# Shaping a nanobody against a Corynebacterium MBL fold metallo-hydrolase

A leucine on a β-strand near the N-terminus marked this site, with a hydrophobic helix surface and a second strand nearby. The target was an MBL fold metallo-hydrolase from Corynebacterium, possibly a single domain of it, and the binder was a 126-residue nanobody. All structures and binding outcomes here were computational predictions, not measurements.

Target sequence: MHNRRFNPVLVTSPVRTRSDLFGALANVLYPAERRAPTNLDGLADLLRETRVRRVIVSHWELNDDDSRQLSRVFKDVGVELVR

Starting nanobody: QVQLVESGGGLVQAGDSLRLSCAASGRTSGIYAMAWFRQAPGKEREFVAAIIFIDRSTYYADSVRGRFTISKDNAKNTVNLRMNSLKSEDTAIYYCAAILKGVISNLDEEEYYNYWGQGTQVTVSS

Predicted complex (target, then binder):
Amino acid sequence: MHNRRFNPVLVTSPVRTRSDLFGALANVLYPAERRAPTNLDGLADLLRETRVRRVIVSHWELNDDDSRQLSRVFKDVGVELVR
Amino acid sequence: QVQLVESGGGLVQAGDSLRLSCAASGRTSGIYAMAWFRQAPGKEREFVAAIIFIDRSTYYADSVRGRFTISKDNAKNTVNLRMNSLKSEDTAIYYCAAILKGVISNLDEEEYYNYWGQGTQVTVSS
Repeated sequence: MHNRRFNPVLVTSPVRTRSDLFGALANVLYPAERRAPTNLDGLADLLRETRVRRVIVSHWELNDDDSRQLSRVFKDVGVELVR
Repeated sequence: QVQLVESGGGLVQAGDSLRLSCAASGRTSGIYAMAWFRQAPGKEREFVAAIIFIDRSTYYADSVRGRFTISKDNAKNTVNLRMNSLKSEDTAIYYCAAILKGVISNLDEEEYYNYWGQGTQVTVSS
């Protein structure tokens, strides 16, 4: 990668559950043998470890409670969530 | 089911500007990002620029940053590449490409692009 700016992660598939988001992020940011996170703490660890700066989700279909909790995690670790 | 057609290529002098266009047709509502790649004779195809449709964010190869501008027409399924201060090193076939599906972590990787145009030649003479 020759870009002086961080590339975003772009998720084009629908995100209907937390697991959809966790799996999508792990699939492109973790090595193939590393398991996706299963909880919010694991998501925070993924975001810190991989140093992703921006995640863009084209189809955000989560309920309000999950949306609030996930948005809090992104905000806390300093990663932009575009949904 | 998406077709991409590039236009605007040609022969220009070093220092000139040129504007490429990529028209998308078919089921274009499923396009999430578009990019330009280029391939010079005897070289591998390389990333030039990309635009993500949702937030209009743009991304550039270091070799073109500050000289090239990618943009999307709001009312059309057309993405443009304005190329300023052209150099002989910019001589290449320029390809338009589109992302319709996937999870993408590197916009500069060809494997993420589902549809490709046929290319348009840009030649920059000294």

Numbering runs sequentially along each chain, without an antibody scheme. Each trial altered the parent sequence, meaning the best design up to that point.

## CDR1 and CDR3 around the target's Leu10

The first trial, Ala33Tyr, replaced a CDR1 alanine that only grazed the target's Leu10. Predicted affinity fell sharply. No reliable binding pose emerged, suggesting that the space had no room for an aromatic ring.

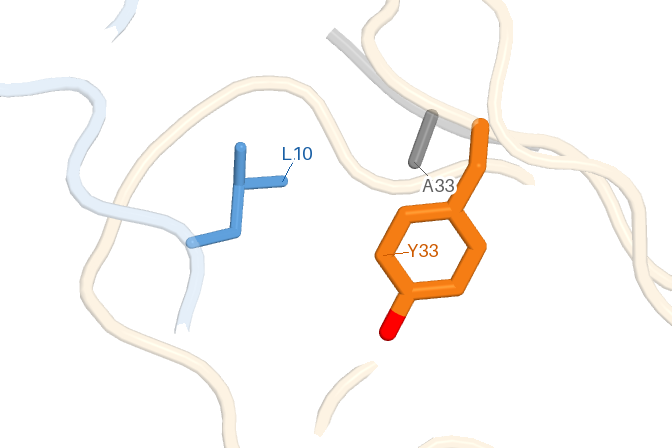
Ala33Tyr beside the target's Leu10, with the old side chain gray, the new one orange and target residues blue. Throughout, dashed lines are the polar contacts of just the one model drawn; the text follows the consensus of the predictions, so the two can differ.

Gly102Thr changed a CDR3 glycine whose backbone hydrogen-bonded to the target's Thr12, including one bond between the two main chains. The result was a large fall in predicted affinity. Threonine kept one hydrogen bond but lost the main-chain pairing, and new bonds from the binder's Ser57 and Tyr59 to the target's Arg54 did not compensate. The pairing probably depended on glycine's small size or conformational freedom.

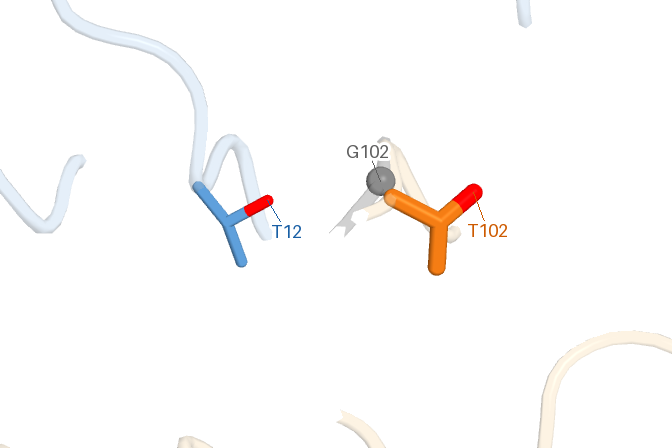
Gly102Thr with the target's Thr12.

Ser105Pro altered a CDR3 residue resting against Val28 on the target's helix. Predicted affinity rose, and this variant became the parent sequence. Proline met the same valine, so its nonpolar ring may have suited that surface better, or its restricted backbone may have steadied the loop.

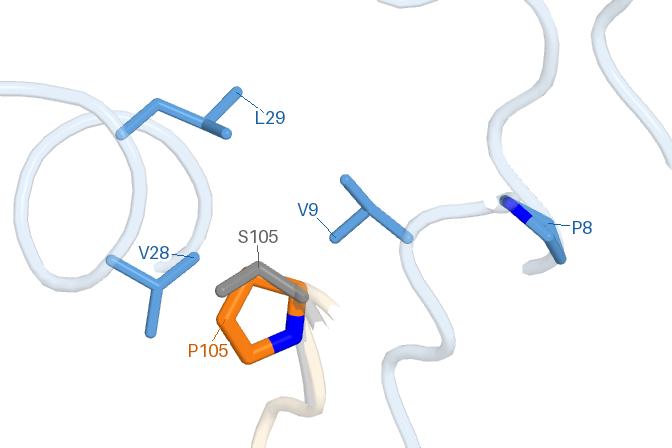
Ser105Pro near the target's Pro8, Val9, Val28 and Leu29.

Val103Ile added one carbon to a CDR3 side chain nestled among the target's Val11, Ala24 and Val28. Predicted affinity dropped steeply. Isoleucine lost all three contacts and merely brushed Leu10 and Thr12, as though the hollow between strand and helix could not take the extra bulk.

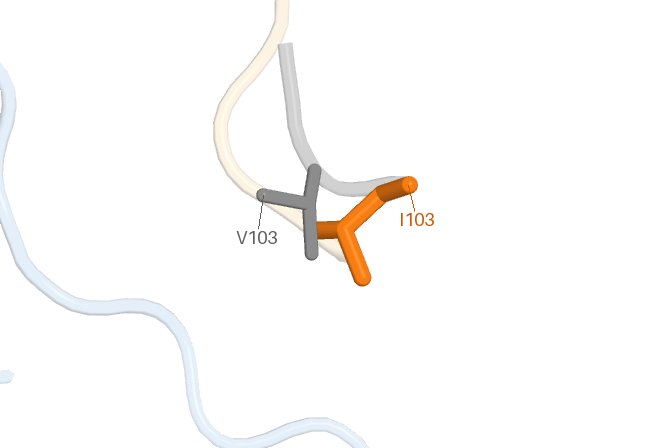
Val103Ile, with the old binder laid onto the new pose and no target residue close enough to draw.

## CDR2 and the target's Ile56

Ile54Tyr/Gly102Asp paired two substitutions. In the current parent sequence, Ile54 of CDR2 lightly touched the target's Ile56, Val57 and Ser58, while Gly102 bonded to Thr12. Predicted affinity fell a long way, and the model found no dependable pose. Losing glycine was a plausible cause given the threonine result, but the tyrosine's share could not be separated.

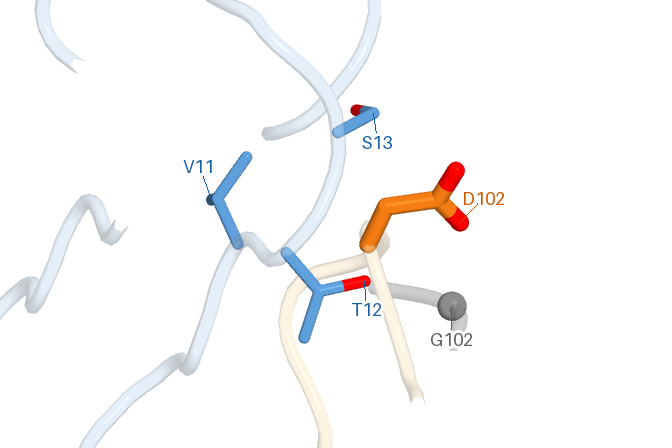
Gly102Asp near the target's Val11, Thr12 and Ser13, with the variant laid onto the earlier design's pose.

Ile54Leu changed that same loosely seated isoleucine alone. Predicted affinity rose, and leucine was carried forward. It packed against the target's Ile56, while the binder's Ile52 gained packing on Leu10 and its Asn106 a hydrogen bond to Asn7. Moving the branch point outward probably let this part of CDR2 settle more closely on the hydrophobic strands.

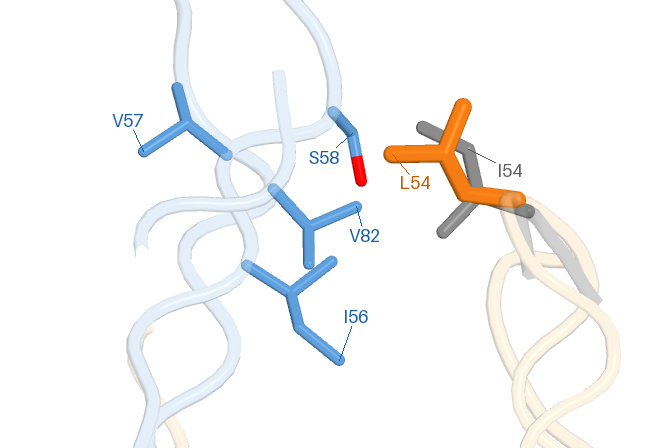
Ile54Leu with the target's Ile56, Val57, Ser58 and Val82.

## CDR3 along the target's N-terminal strand

Lys101Tyr replaced a lysine in only marginal contact with the target's Thr12. A steep fall in predicted affinity followed, with no credible pose. So faint a contact did not explain the loss, although a rigid ring next to Gly102 may have disturbed the loop.

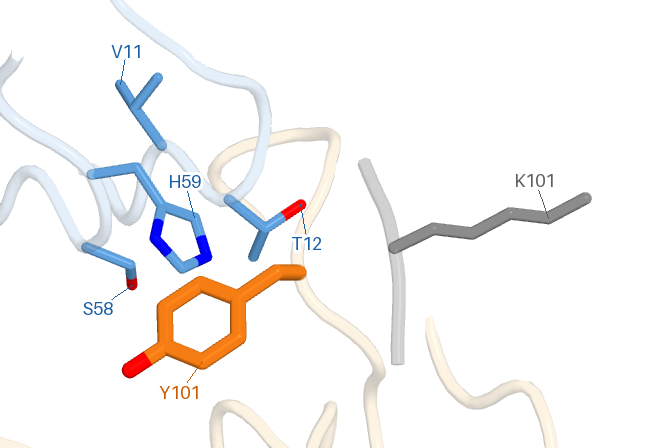
Lys101Tyr near the target's Val11, Thr12, Ser58 and His59, with the variant laid onto the earlier design's pose.

Ile104Leu altered the CDR3 residue that both packed on the target's Leu10 and paired with its backbone. Predicted affinity fell heavily, and the complex could no longer be modelled with confidence. Isoleucine branches at its β-carbon and favors an extended backbone, which may have been what this strand-like pairing needed.

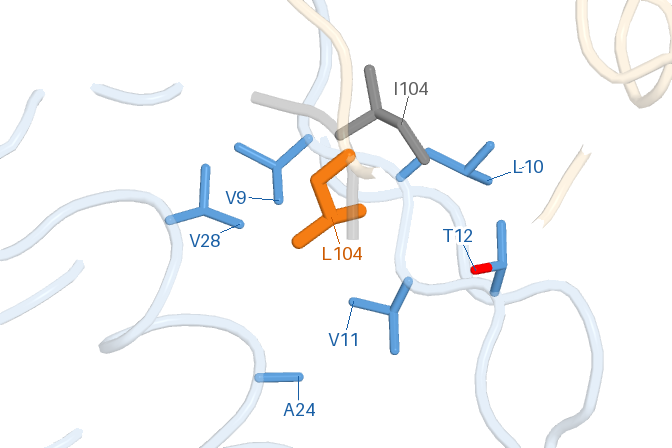
Ile104Leu with the target's Val9, Leu10, Val11, Thr12, Ala24 and Val28.

## Outside the contact surface

Thr58Asp/Leu100Val changed one residue in CDR2 and one in CDR3, neither in lasting contact with the target. Predicted affinity rose, and both substitutions entered the parent sequence. The new residues also stayed clear of the target, and the binder's Asn106 lost its bond to Asn7, so the contacts did not account for the gain. An effect on loop shape was possible, but neither substitution was tested alone.

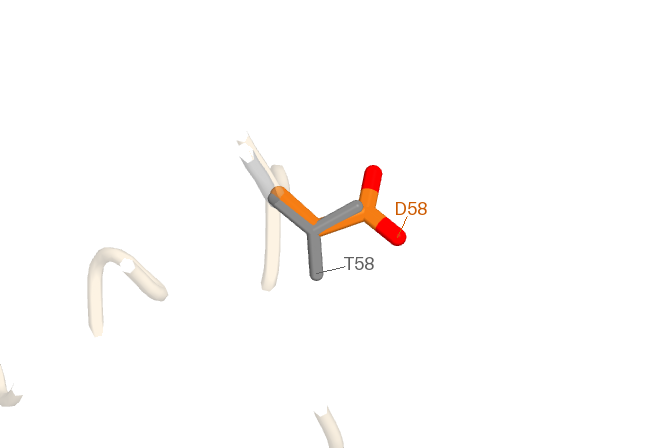
Thr58Asp, with no target residue close enough to draw.

## The target's helix and the loops at Thr12 and His59

Val103Leu returned to the valine seated among the target's Val11, Ala24 and Val28. Predicted affinity went down sharply. Leucine kept those contacts and reached Asn27 too, but the binder's Ile52 lost its packing on Leu10. As with isoleucine, the larger side chain seemed to fit only by shifting the binder.

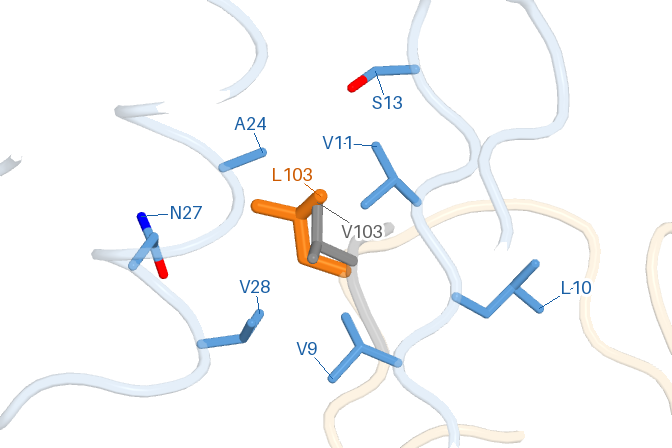
Val103Leu with the target's Val9, Leu10, Val11, Ser13, Ala24, Asn27 and Val28.

In Tyr32His/Asn106Gly, the original CDR1 tyrosine lay against the target's Thr12, Ser58 and His59 and hydrogen-bonded to His59, while the asparagine just grazed Asn7. Predicted affinity fell. Histidine still packed on Thr12 and bonded to Ser58 but lost His59. Glycine skimmed Asn7 and Pro8, and the binder's Ile52 came off Leu10. The shorter ring was a likely contributor, though added flexibility from glycine could also have mattered.

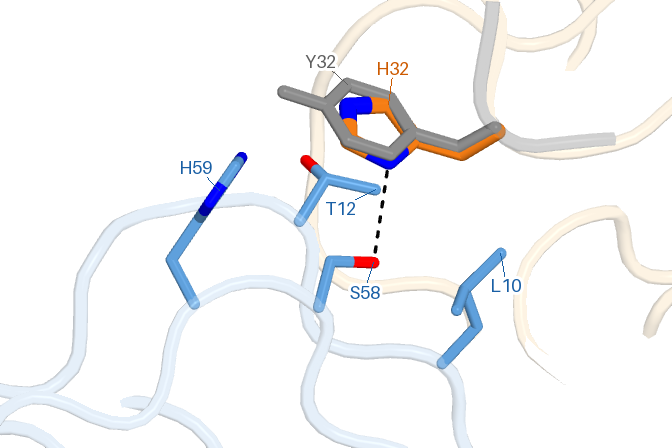
Tyr32His with the target's Leu10, Thr12, Ser58 and His59.

Tyr59Phe/Gly102Met removed the hydroxyl from a CDR2 tyrosine lying on the target's Phe6 and Pro8, and replaced the glycine bonded to Thr12. Predicted affinity plunged, leaving no trustworthy pose. This fitted a need for glycine at 102 and said little about phenylalanine alone.

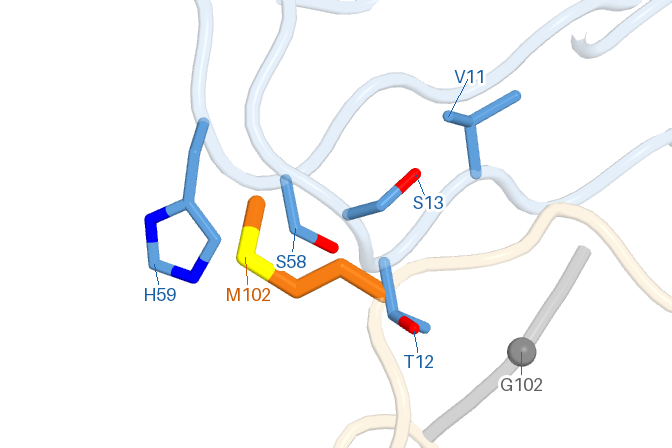
Gly102Met near the target's Val11, Thr12, Ser13, Ser58 and His59, with the variant laid onto the earlier design's pose.

Pro105Ser restored the starting residue where proline rested on the target's Val28. Predicted affinity fell. Serine still touched Val28, which again suggested that proline's advantage lay in rigidity or nonpolar character.

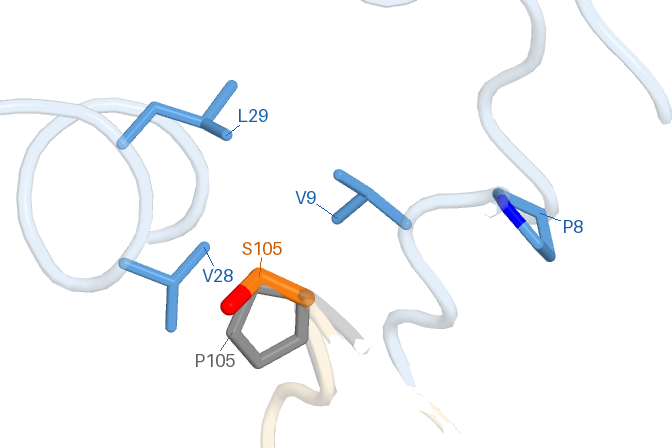
Pro105Ser near the target's Pro8, Val9, Val28 and Leu29.

Tyr32Gln changed only the tyrosine spanning the target's Thr12, Ser58 and His59. A fall in predicted affinity resulted. Like histidine, glutamine packed on Thr12 and bonded to Ser58 while losing His59. A hydrogen bond to the neighboring residue apparently could not replace tyrosine's reach and broad ring.

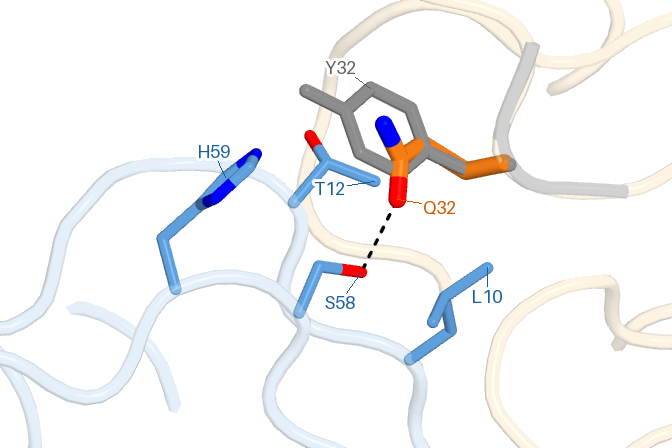
Tyr32Gln with the target's Leu10, Thr12, Ser58 and His59.

## The hydrophobic strand surface and the backbone pairing

Tyr32Lys/Ile52Arg replaced that same tyrosine together with the CDR2 isoleucine lying across the target's Leu10 and Ile56. Predicted affinity fell severely, and no convincing pose remained. Both substitutions put positive charge where uncharged side chains had packed, and arginine may also have been repelled by the target's Arg54. Their effects could not be told apart.

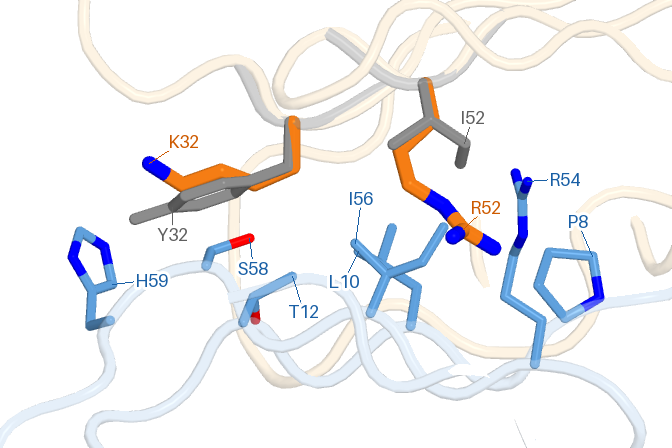
Tyr32Lys/Ile52Arg near the target's Pro8, Leu10, Thr12, Arg54, Ile56, Ser58 and His59, with the variant laid onto the earlier design's pose.

Lys101His/Gly102Trp changed the adjacent residues that respectively brushed and hydrogen-bonded to the target's Thr12. Predicted affinity fell by a wide margin, again without a reliable pose. Tryptophan probably crowded the backbone pairing, but position 101 had also proved sensitive, so either could have been responsible.

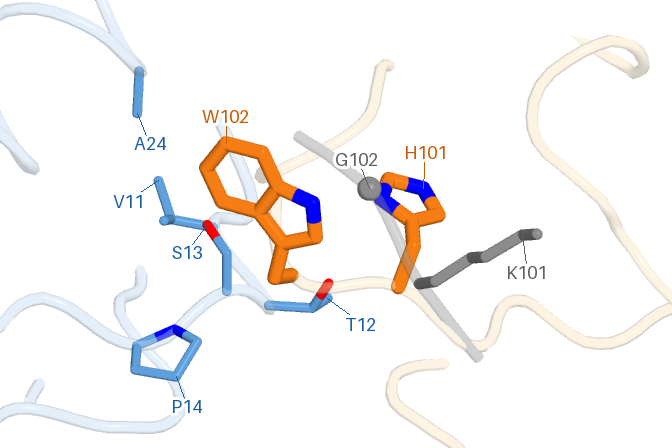
Lys101His/Gly102Trp near the target's Val11, Thr12, Ser13, Pro14 and Ala24, with the variant laid onto the earlier design's pose.

Ile104Met put an unbranched side chain where isoleucine packed and backbone-paired with the target's Leu10. The fall in predicted affinity was large, and the model could not place the binder confidently. Together with the leucine result, this suggested that β-branched shape mattered beyond hydrophobicity.

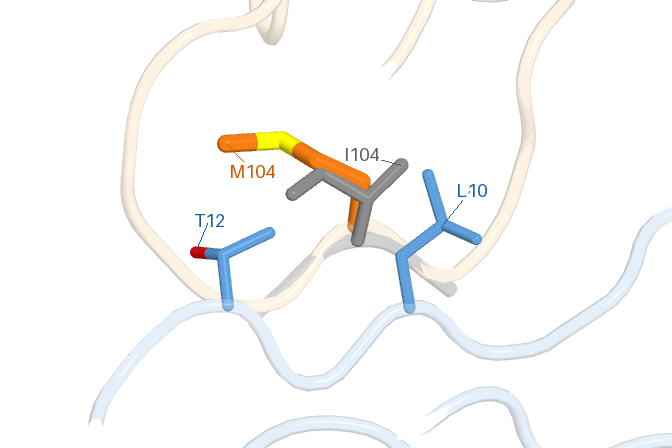
Ile104Met with the target's Leu10 and Thr12.

## What this target wants from a binder

The best design carried Ile54Leu/Thr58Asp/Leu100Val/Ser105Pro. Its predicted affinity was far above that of the starting nanobody, and its interface was modelled with confidence.

Final nanobody: QVQLVESGGGLVQAGDSLRLSCAASGRTSGIYAMAWFRQAPGKEREFVAAIIFLDRSDYYADSVRGRFTISKDNAKNTVNLRMNSLKSEDTAIYYCAAIVKGVIPNLDEEEYYNYWGQGTQVTVSS

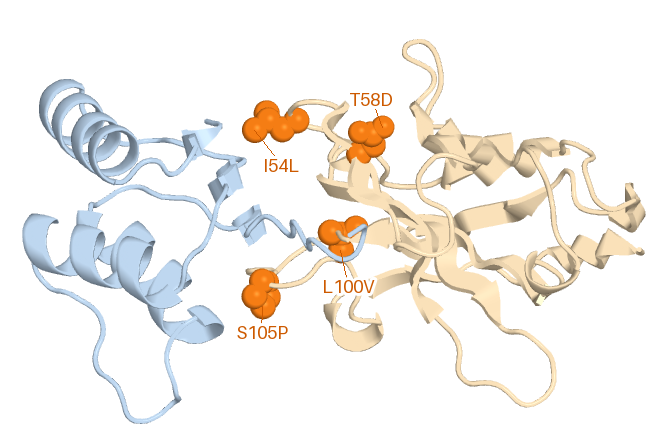
The whole final complex, with the target pale blue, the binder pale orange and side chains that differ from the start as orange spheres.

The predictions favored a CDR3 that paired its backbone with the target's Leu10 and Thr12. That stretch did best with glycine at 102, a compact valine at 103 between strand and helix, a β-branched isoleucine at 104 and proline at 105 against the target's Val28.

Around it, they favored the binder's Tyr32 reaching His59, and aliphatic Ile52 and Leu54 covering Leu10 and Ile56. Asp58 and Val100 were supported only as a pair. The modelled interface also used the binder's Asp55 for a salt bridge to Arg54 and packing on Val82, Tyr59 on Phe6 and Pro8, and Leu107 on Pro8, though none of these was varied alone.

The predictions argued against any side chain at 102, extra bulk at 33 or 103, tyrosine at 101, leucine or methionine at 104, and smaller polar residues at 32. More tentatively, they disfavored positive charge over the target's hydrophobic strands.